Target, small ribosomal subunit protein bS20 from Chlamydiota: MAEDTAPKAAKKKAVVKVKKPSALKRNLQSEKKRLRNRSYRASVLTSIRAFESSLNQKEAPEAIKTKLNTIYSLMDKGVKKGVYKPQKAARTKARLTARTSK

Starting nanobody, numbered sequentially along the chain: QVKLEESGGGLVQAGGSLRLSCAASERTYNYDVAAWFRQAPGAEREFVAVINTNIGTTYYADSVKGRFTISRDNAKVTVYLQMNNLKREDTAVYFCAVDDSLVPSSSEKDYQYWGQGTQVTVSS

Backbone model:
């Protein structure tokens, strides 16, 4: 008598959509990693901008060195995270040092 | 190997203007710093201008400050040098150079890739 529950709307569509969490989860994880790397690169650029501003405004050597050390750490961590290639990080660090010497 | 192509050089009268362009022949190369250098006959190559392509900050040699402007077109990855109020001492071959460090440099030895140069000649 109750033949209807099986073929009705709920089983065919809702179940299939709800059952596919692993494909959606994989897409969300890839997007999350991409956003984290982009955010990391943006924070590095913000720090470089502050460093360049400190040089232009001729701030105290102690303040410039603090900003330099921050970028140095970000470059090393960025290599460990796979955000930057080691050679790019090495060149960037060398330039930071050269820019702070007279 | 990345190949840079400069254009826009030529003969111009003193007080005139020229705009140099620099484009990479390979679209896959990404650089973060771009600079212009120049070399007059019998002289050493000297720094002219540099831009941090990510941030947009610029630096100039004292001899060109106020007259030259370096800029970029992010859509085409093209770097420009607008040269105004040209003087005879600006006569030189102008070279474009790029590097993938995040910090600009005025030292020519810091640049990985160079163009072949474009001649700028400023007459009386």
């Amino acid at each position: 008598m109750a033949e209807d529950t099986a073929p009705k709307a709920a089983k065919k569509k809702a179940v299939v959509k709800v059952k596919k969490p692993s494909a959606l989860k994989r897409n969300l994880q890839s997007e999350k990693k991409r956003l984290r790397n982009r955010s990391y690169r943006a924070s590095v650029l913000t720090s470089i901008r502050a460093f360049e501003s400190s040089l232009n405004q001729k701030e105290a050597p102690e303040a410039i060195k603090t900003k330099l050390n921050t970028i140095y750490s970000l470059m090393d961590k960025g290599v460990k995270k796979g955000v930057y290639k080691p050679q790019k990080a090495a060149r960037t660090k060398a330039r930071l040092t050269a820019r702070t010497s007279k | 190997q990345v190949k840079l192509e400069e254009s826009g050089g030529g003969l111009v009268q003193a007080g005139g203007s020229l705009r140099l362009s620099c484009a990479a022949s390979e679209r896959t190369y990404n650089y973060d710093v771009a600079a212009w250098f120049r070399q007059a006959p019998g002289a050493e190559r000297e720094f002219v201008a540099v831009i941090n392509t990510n941030i947009g900050t610029t630096y100039y040699a004292d001899s060109v400050k106020g007259r030259f402007t370096i800029s970029r077109d992010n859509a085409k990855v093209t770097v420009y040098l607008q040269m105004n109020n040209l003087k005879r001492e600006d006569t030189a071959v102008y070279f474009c150079a790029v590097d993938d460090s995040l910090v600009p440099s005025s030292s020519e030895k810091d640049y990985q890739y160079w163009g072949q140069g474009t001649q700028v000649t400023v007459s009386s």

All structures and binding outcomes here are computed predictions, with no affinity measurements behind them.

## Variant 1: Ser107Arg

Ser107, in the nanobody's CDR3, has no stable contact with the target. With arginine there, the modelled interface improves, and this becomes the current lead. Arg107 lies near the target's Arg95, a like-charge pairing that does not explain the gain. The benefit may be indirect: binder Ser101 trades target Arg95 for Thr92, and binder Gln112 settles against target Arg91.

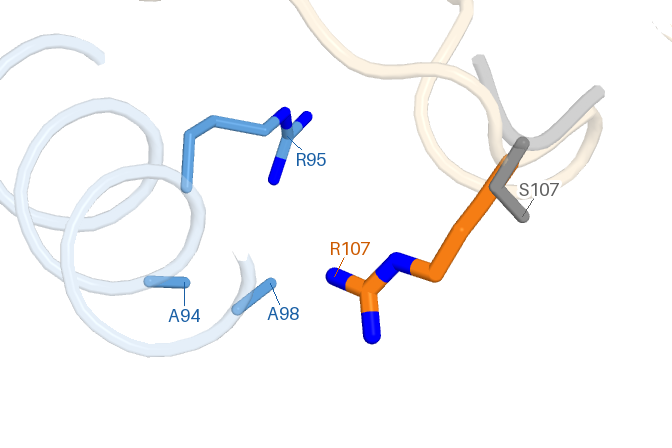
Ser107Arg near target Arg95, with the old side chain gray, the new one orange and target residues blue. Each close-up shows one of several predicted models, with close polar atoms joined by dashes; the discussion ignores those that don't recur across predictions.

## Variant 2: Tyr59Ala

In the current lead, Tyr59 of CDR2 rests against the target's Arg99. Replacing it with alanine reduces predicted binding. The contact disappears, presumably because a methyl group cannot reach as far as the ring.

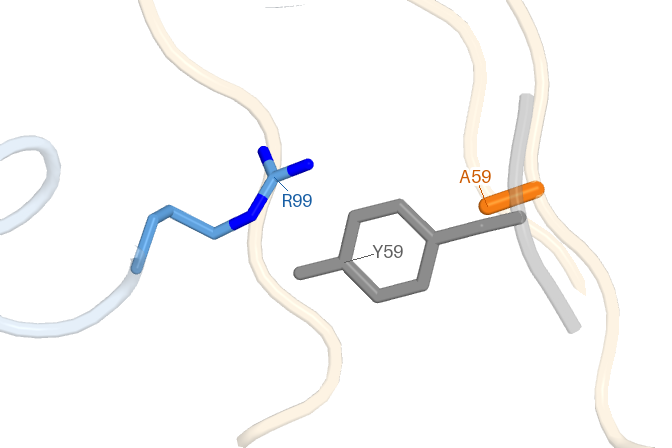
Tyr59Ala with target Arg99.

## Variant 3: Asn52Tyr/Asn54His

In CDR2, Asn52 hydrogen-bonds to the target's Glu52, and Asn54 leans on its Leu45. The modelled interface deteriorates sharply. The pose shifts, leaving Tyr52 against target Leu45 and His54 grazing target Arg41, while binder residues 55, 57 and 59 each lose a contact. Two rings may be too bulky here.

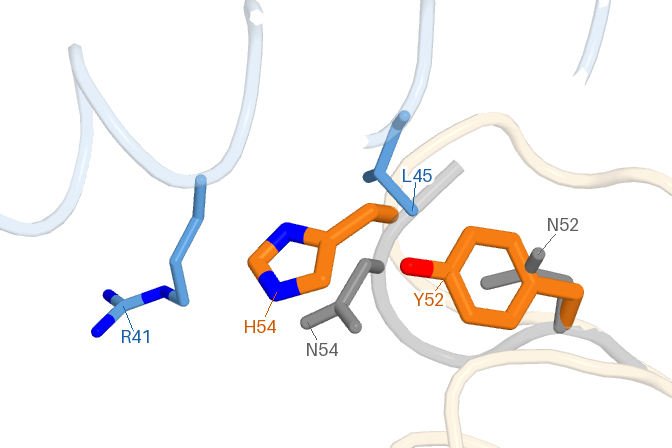
Asn52Tyr/Asn54His with target Arg41 and Leu45, the old binder overlaid on the new pose.

## Variant 4: Thr57Lys/Leu102Ile

Thr57 of CDR2 hydrogen-bonds to target Glu52. Leu102 of CDR3 nestles among target Ile48, Met75, Tyr84, Lys88 and Thr92, with a backbone hydrogen bond to the last. Predicted binding is greatly reduced. Ile102 keeps all those contacts, but Lys57 only brushes target Arg49, and binder Asn54 and Ile55 lose their packing. This casts suspicion on lysine beside a positive residue, though neither replacement is isolated.

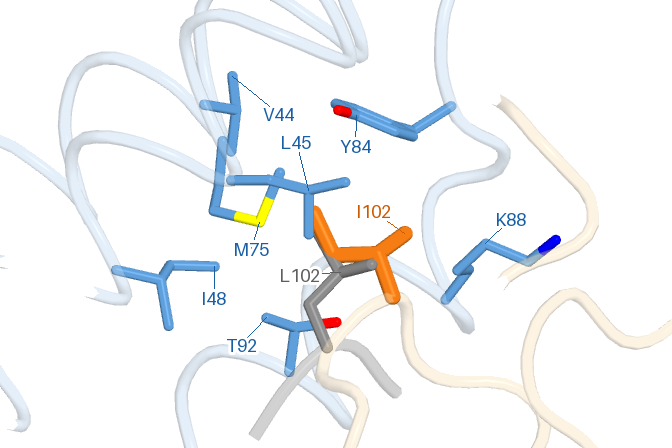
Leu102Ile among target Ile48, Met75, Tyr84, Lys88 and Thr92.

## Variant 5: Asn52Glu/Gln112Glu

These replacements make acids of Asn52, a partner of target Glu52, and CDR3's Gln112, which lies against target Arg91. Again the modelled interface deteriorates badly. The binder's new Glu52 turns to target Leu45, and Thr57 loses its hydrogen bond, plausibly reflecting repulsion from the target's glutamate. Glu112 only skims target Arg91 and Arg95.

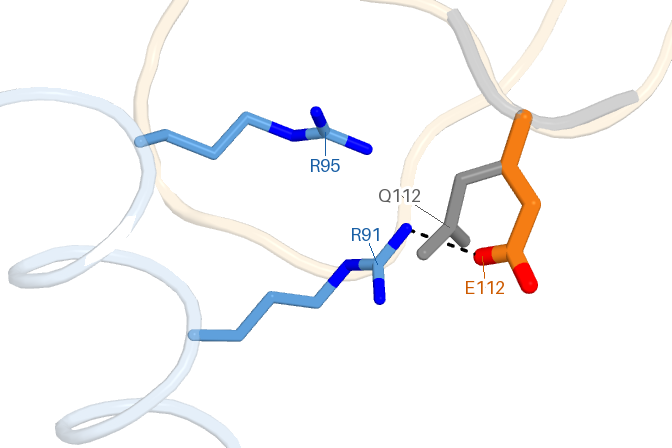
Gln112Glu with target Arg91 and Arg95, the old binder overlaid on the new pose.

## Variant 6: Arg107Met

Arg107, near target Arg95, becomes a long but uncharged residue. Predicted binding is reduced. Met107 finds no lasting partner, and binder Tyr59 and Gln112 lose their packing. Length alone apparently cannot substitute for arginine.

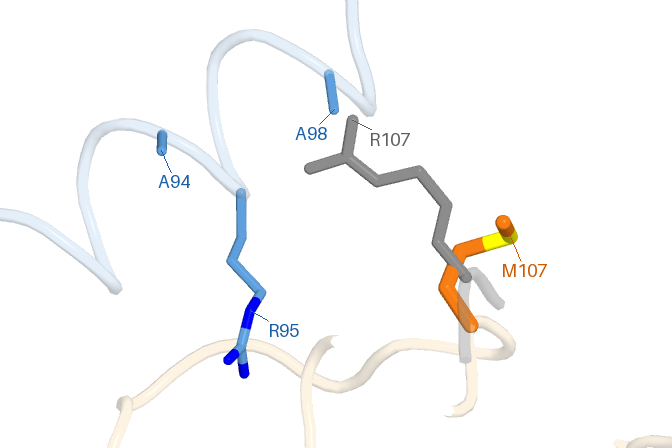
Arg107Met near target Ala94, Arg95 and Ala98.

## Variant 7: Asn52Leu/Tyr59Trp

Asn52 bonds to target Glu52, while Tyr59 meets target Arg99. With both replaced, the modelled interface deteriorates. Leu52 contacts target Leu45, Trp59 makes no consistent contact, and binder Thr57 switches from target Glu52 to Arg49. All three replacements of Asn52 forfeit its hydrogen bond, a likely shared cost, although each comes with a second change.

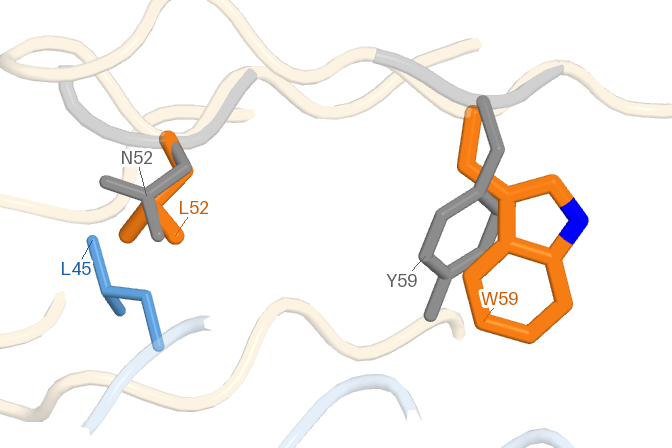
Asn52Leu/Tyr59Trp with target Leu45, the old binder overlaid on the new pose.

## Variant 8: Asp110Asn

Asp110 in CDR3 holds target Arg95 through packing, a backbone hydrogen bond and a salt bridge. The amide reduces predicted binding. Asn110 keeps the first two but loses the salt bridge, and binder Tyr59 leaves target Arg99. Since the shapes are so similar, charge probably makes the difference.

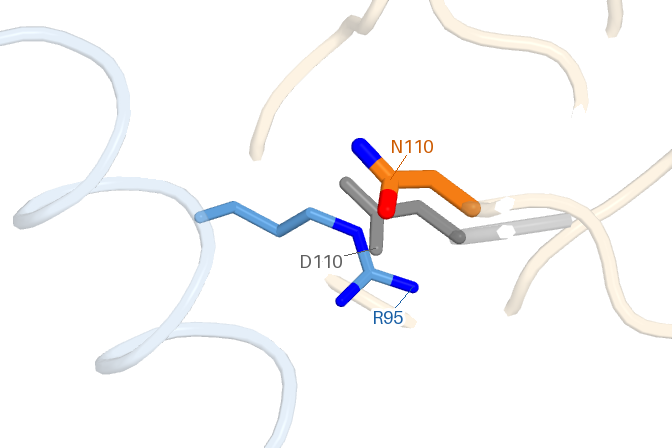
Asp110Asn with target Arg95.

## Variant 9: Ile55Val/Asp99Ala

Ile55 of CDR2 sits against target Ile48 and Arg49, and Asp99 of CDR3 forms salt bridges with target Arg91 and Arg95. Predicted binding falls steeply, and the nanobody cannot be placed reliably. Losing two salt bridges seems the likelier cause, but the shorter valine may contribute.

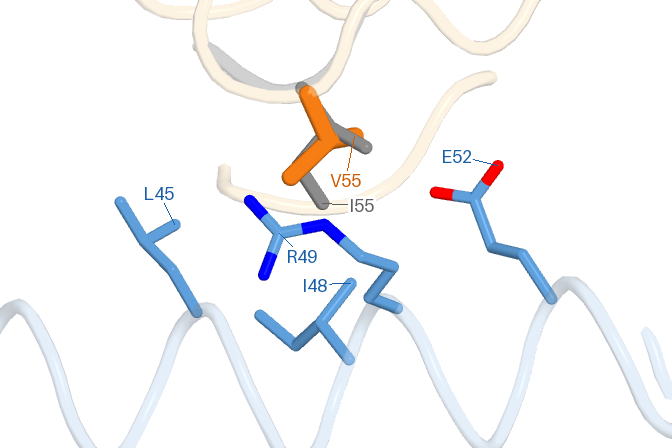
Ile55Val with target Leu45, Ile48, Arg49 and Glu52, the variant overlaid on the earlier pose.

## Variant 10: Ser105Asp/Arg107Thr

In CDR3, Ser105 just reaches target Arg95, and Arg107 lies close to it. The modelled interface deteriorates severely, leaving no trustworthy pose from which to read a cause. The result fits the earlier preference for Arg107, and shows that making the binder more negative does not automatically help.

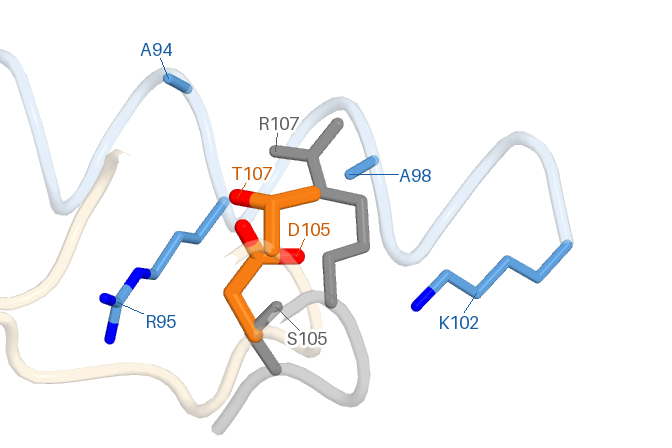
Ser105Asp/Arg107Thr near target Ala94, Arg95, Ala98 and Lys102.

## Variant 11: Thr57Leu/Gln112Leu

Leucines replace Thr57, which bonds to target Glu52, and Gln112, which touches target Arg91. Predicted binding is essentially unchanged, so the current lead stays. Both leucines pack against those same partners, while binder Asp100 loses its salt bridge to target Arg91. Neither that bridge nor Thr57's hydrogen bond appears indispensable.

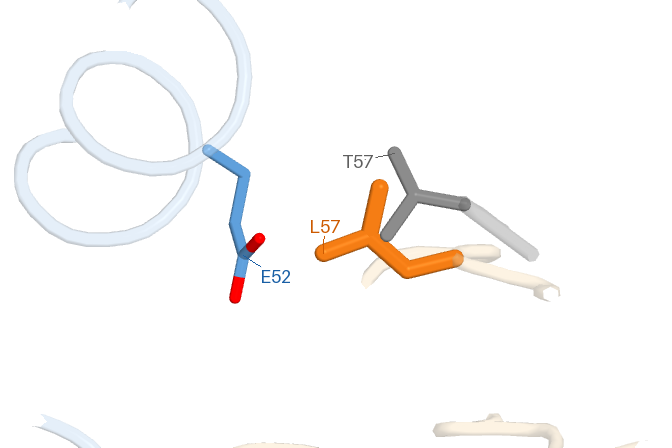
Thr57Leu with target Glu52.

## Variant 12: Asp100Asn/Ser105Thr

Asp100 of CDR3 lies along target Lys88 and pairs with target Arg91, while Ser105 has only slight contact with target Arg95. Predicted binding is improved, and both replacements enter the current lead. Asn100 keeps the packing without the salt bridge, and Thr105 now rests against Arg95. Threonine's extra methyl may outweigh a dispensable charge, but the two effects cannot be separated.

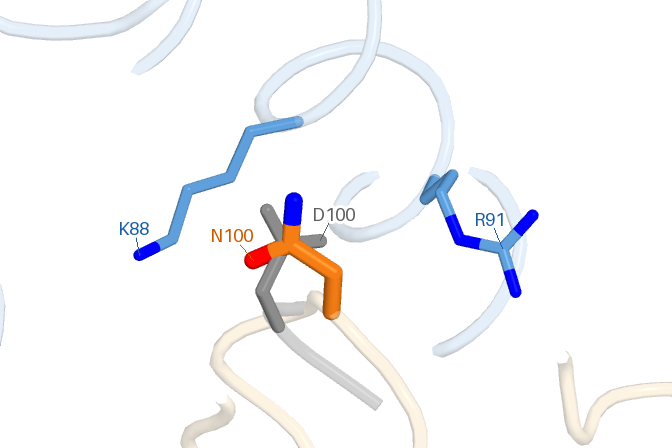
Asp100Asn with target Lys88 and Arg91.

## Variant 13: Asn30Leu

Asn30 in CDR1 grazes target Lys88. Leucine leaves predicted binding about the same and is not carried forward. It makes no persistent contact, suggesting that this position contributes little.

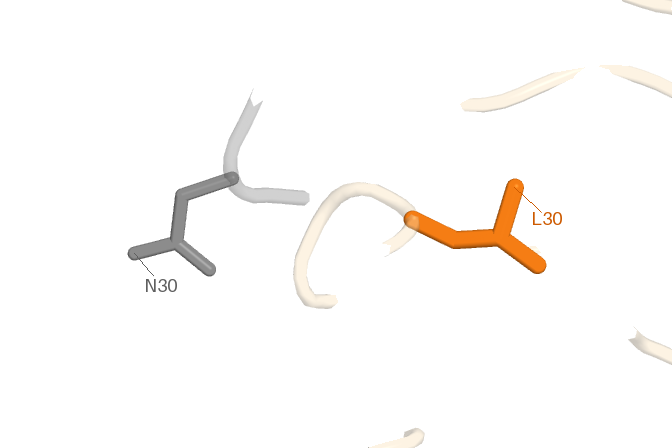
Asn30Leu, the old binder overlaid on the new pose, with no target residue close enough to draw.

## Variant 14: Ile55Ala

Ile55 now contacts target Leu45, Ile48 and Arg49. Trimming it makes the modelled interface deteriorate. Ala55 scarcely reaches Arg49, and binder Asn54, Thr57 and Tyr59 also lose contacts. Isoleucine's hydrophobic bulk seems to seat the whole CDR2 loop against this helix.

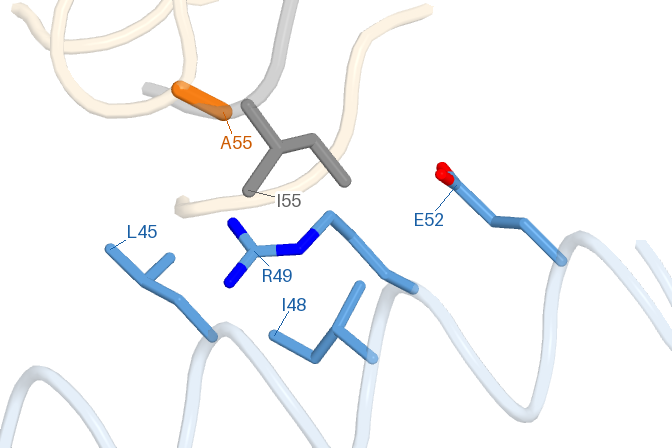
Ile55Ala with target Leu45, Ile48, Arg49 and Glu52.

## Variant 15: Tyr29Asp/Val103Ile

Tyr29 in CDR1 has no regular partner, whereas Val103 in CDR3 touches target Ile48, Arg95 and Leu96. The modelled interface improves, and the pair joins the current lead. Asp29 gains a backbone hydrogen bond with target Lys88, Ile103 keeps valine's partners, and binder Tyr59 takes over from Thr57 in bonding to target Glu52. An acid near lysine, fuller hydrophobic packing or both could be responsible.

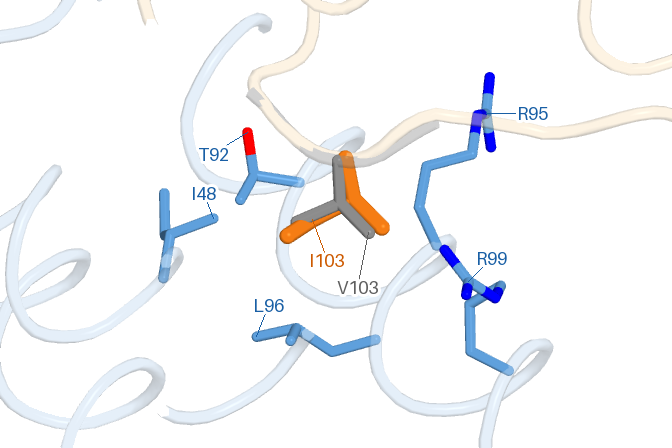
Val103Ile with target Ile48, Arg95 and Leu96.

## Variant 16: Asn30Asp/Ser106Tyr

Neither Asn30 nor CDR3's Ser106 engages the target consistently in the current lead. Predicted binding is practically unchanged, and neither replacement is kept. The new side chains also lack stable contacts, which probably explains their small effect, though binder Ile55 slips off target Leu45.

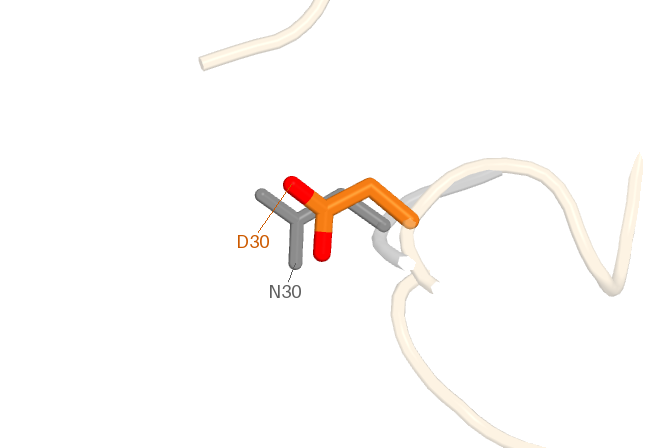
Asn30Asp, with no target residue close enough to draw.

## The resulting design

Variant 15 is the best overall, carrying Tyr29Asp/Asp100Asn/Val103Ile/Ser105Thr/Ser107Arg. Its interface is modelled with confidence, and predicted binding is greatly improved over the start.

Final sequence: QVKLEESGGGLVQAGGSLRLSCAASERTDNYDVAAWFRQAPGAEREFVAVINTNIGTTYYADSVKGRFTISRDNAKVTVYLQMNNLKREDTAVYFCAVDNSLIPTSREKDYQYWGQGTQVTVSS

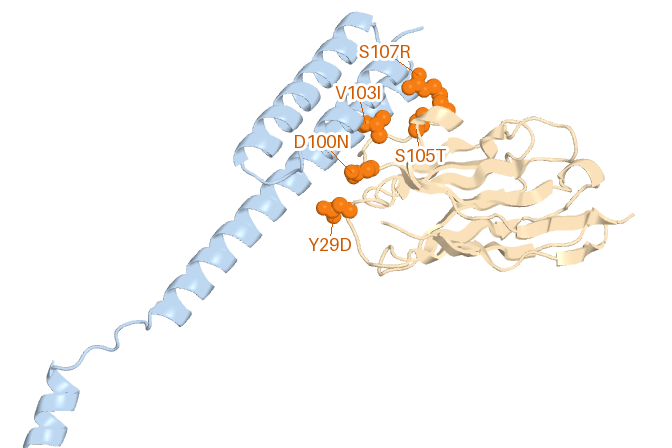
The final complex, with the target pale blue, the binder pale orange and side chains that differ from the start as orange spheres.

## What this target wants

The predictions favor aliphatic side chains at binder positions 55, 102 and 103, covering the largely helical patch around target Leu45, Ile48, Met75, Thr92 and Leu96. Around it, they favor well-placed acids: binder Asp110 for target Arg95, probably Asp99 for Arg91 and Arg95, and Asp32, never varied, for Lys88.

In CDR2, the models prefer Tyr59, which can hydrogen-bond to target Glu52, and small polar residues at 52 and 54. Arg107 is favored for reasons the contacts leave unclear. Asp29, Asn100, Ile103 and Thr105 are supported only in their pairs, while positions 30 and 106 look tolerant.

The predictions argue against shrinking Ile55 or Tyr59, neutralizing Asp110 and replacing Arg107. Less certainly, they warn against removing Asp99, crowding CDR2 with rings, or placing an acid at 52 or lysine at 57. Although the target surface is rich in positive charge, where an acid sits appears to matter more than how many the binder carries.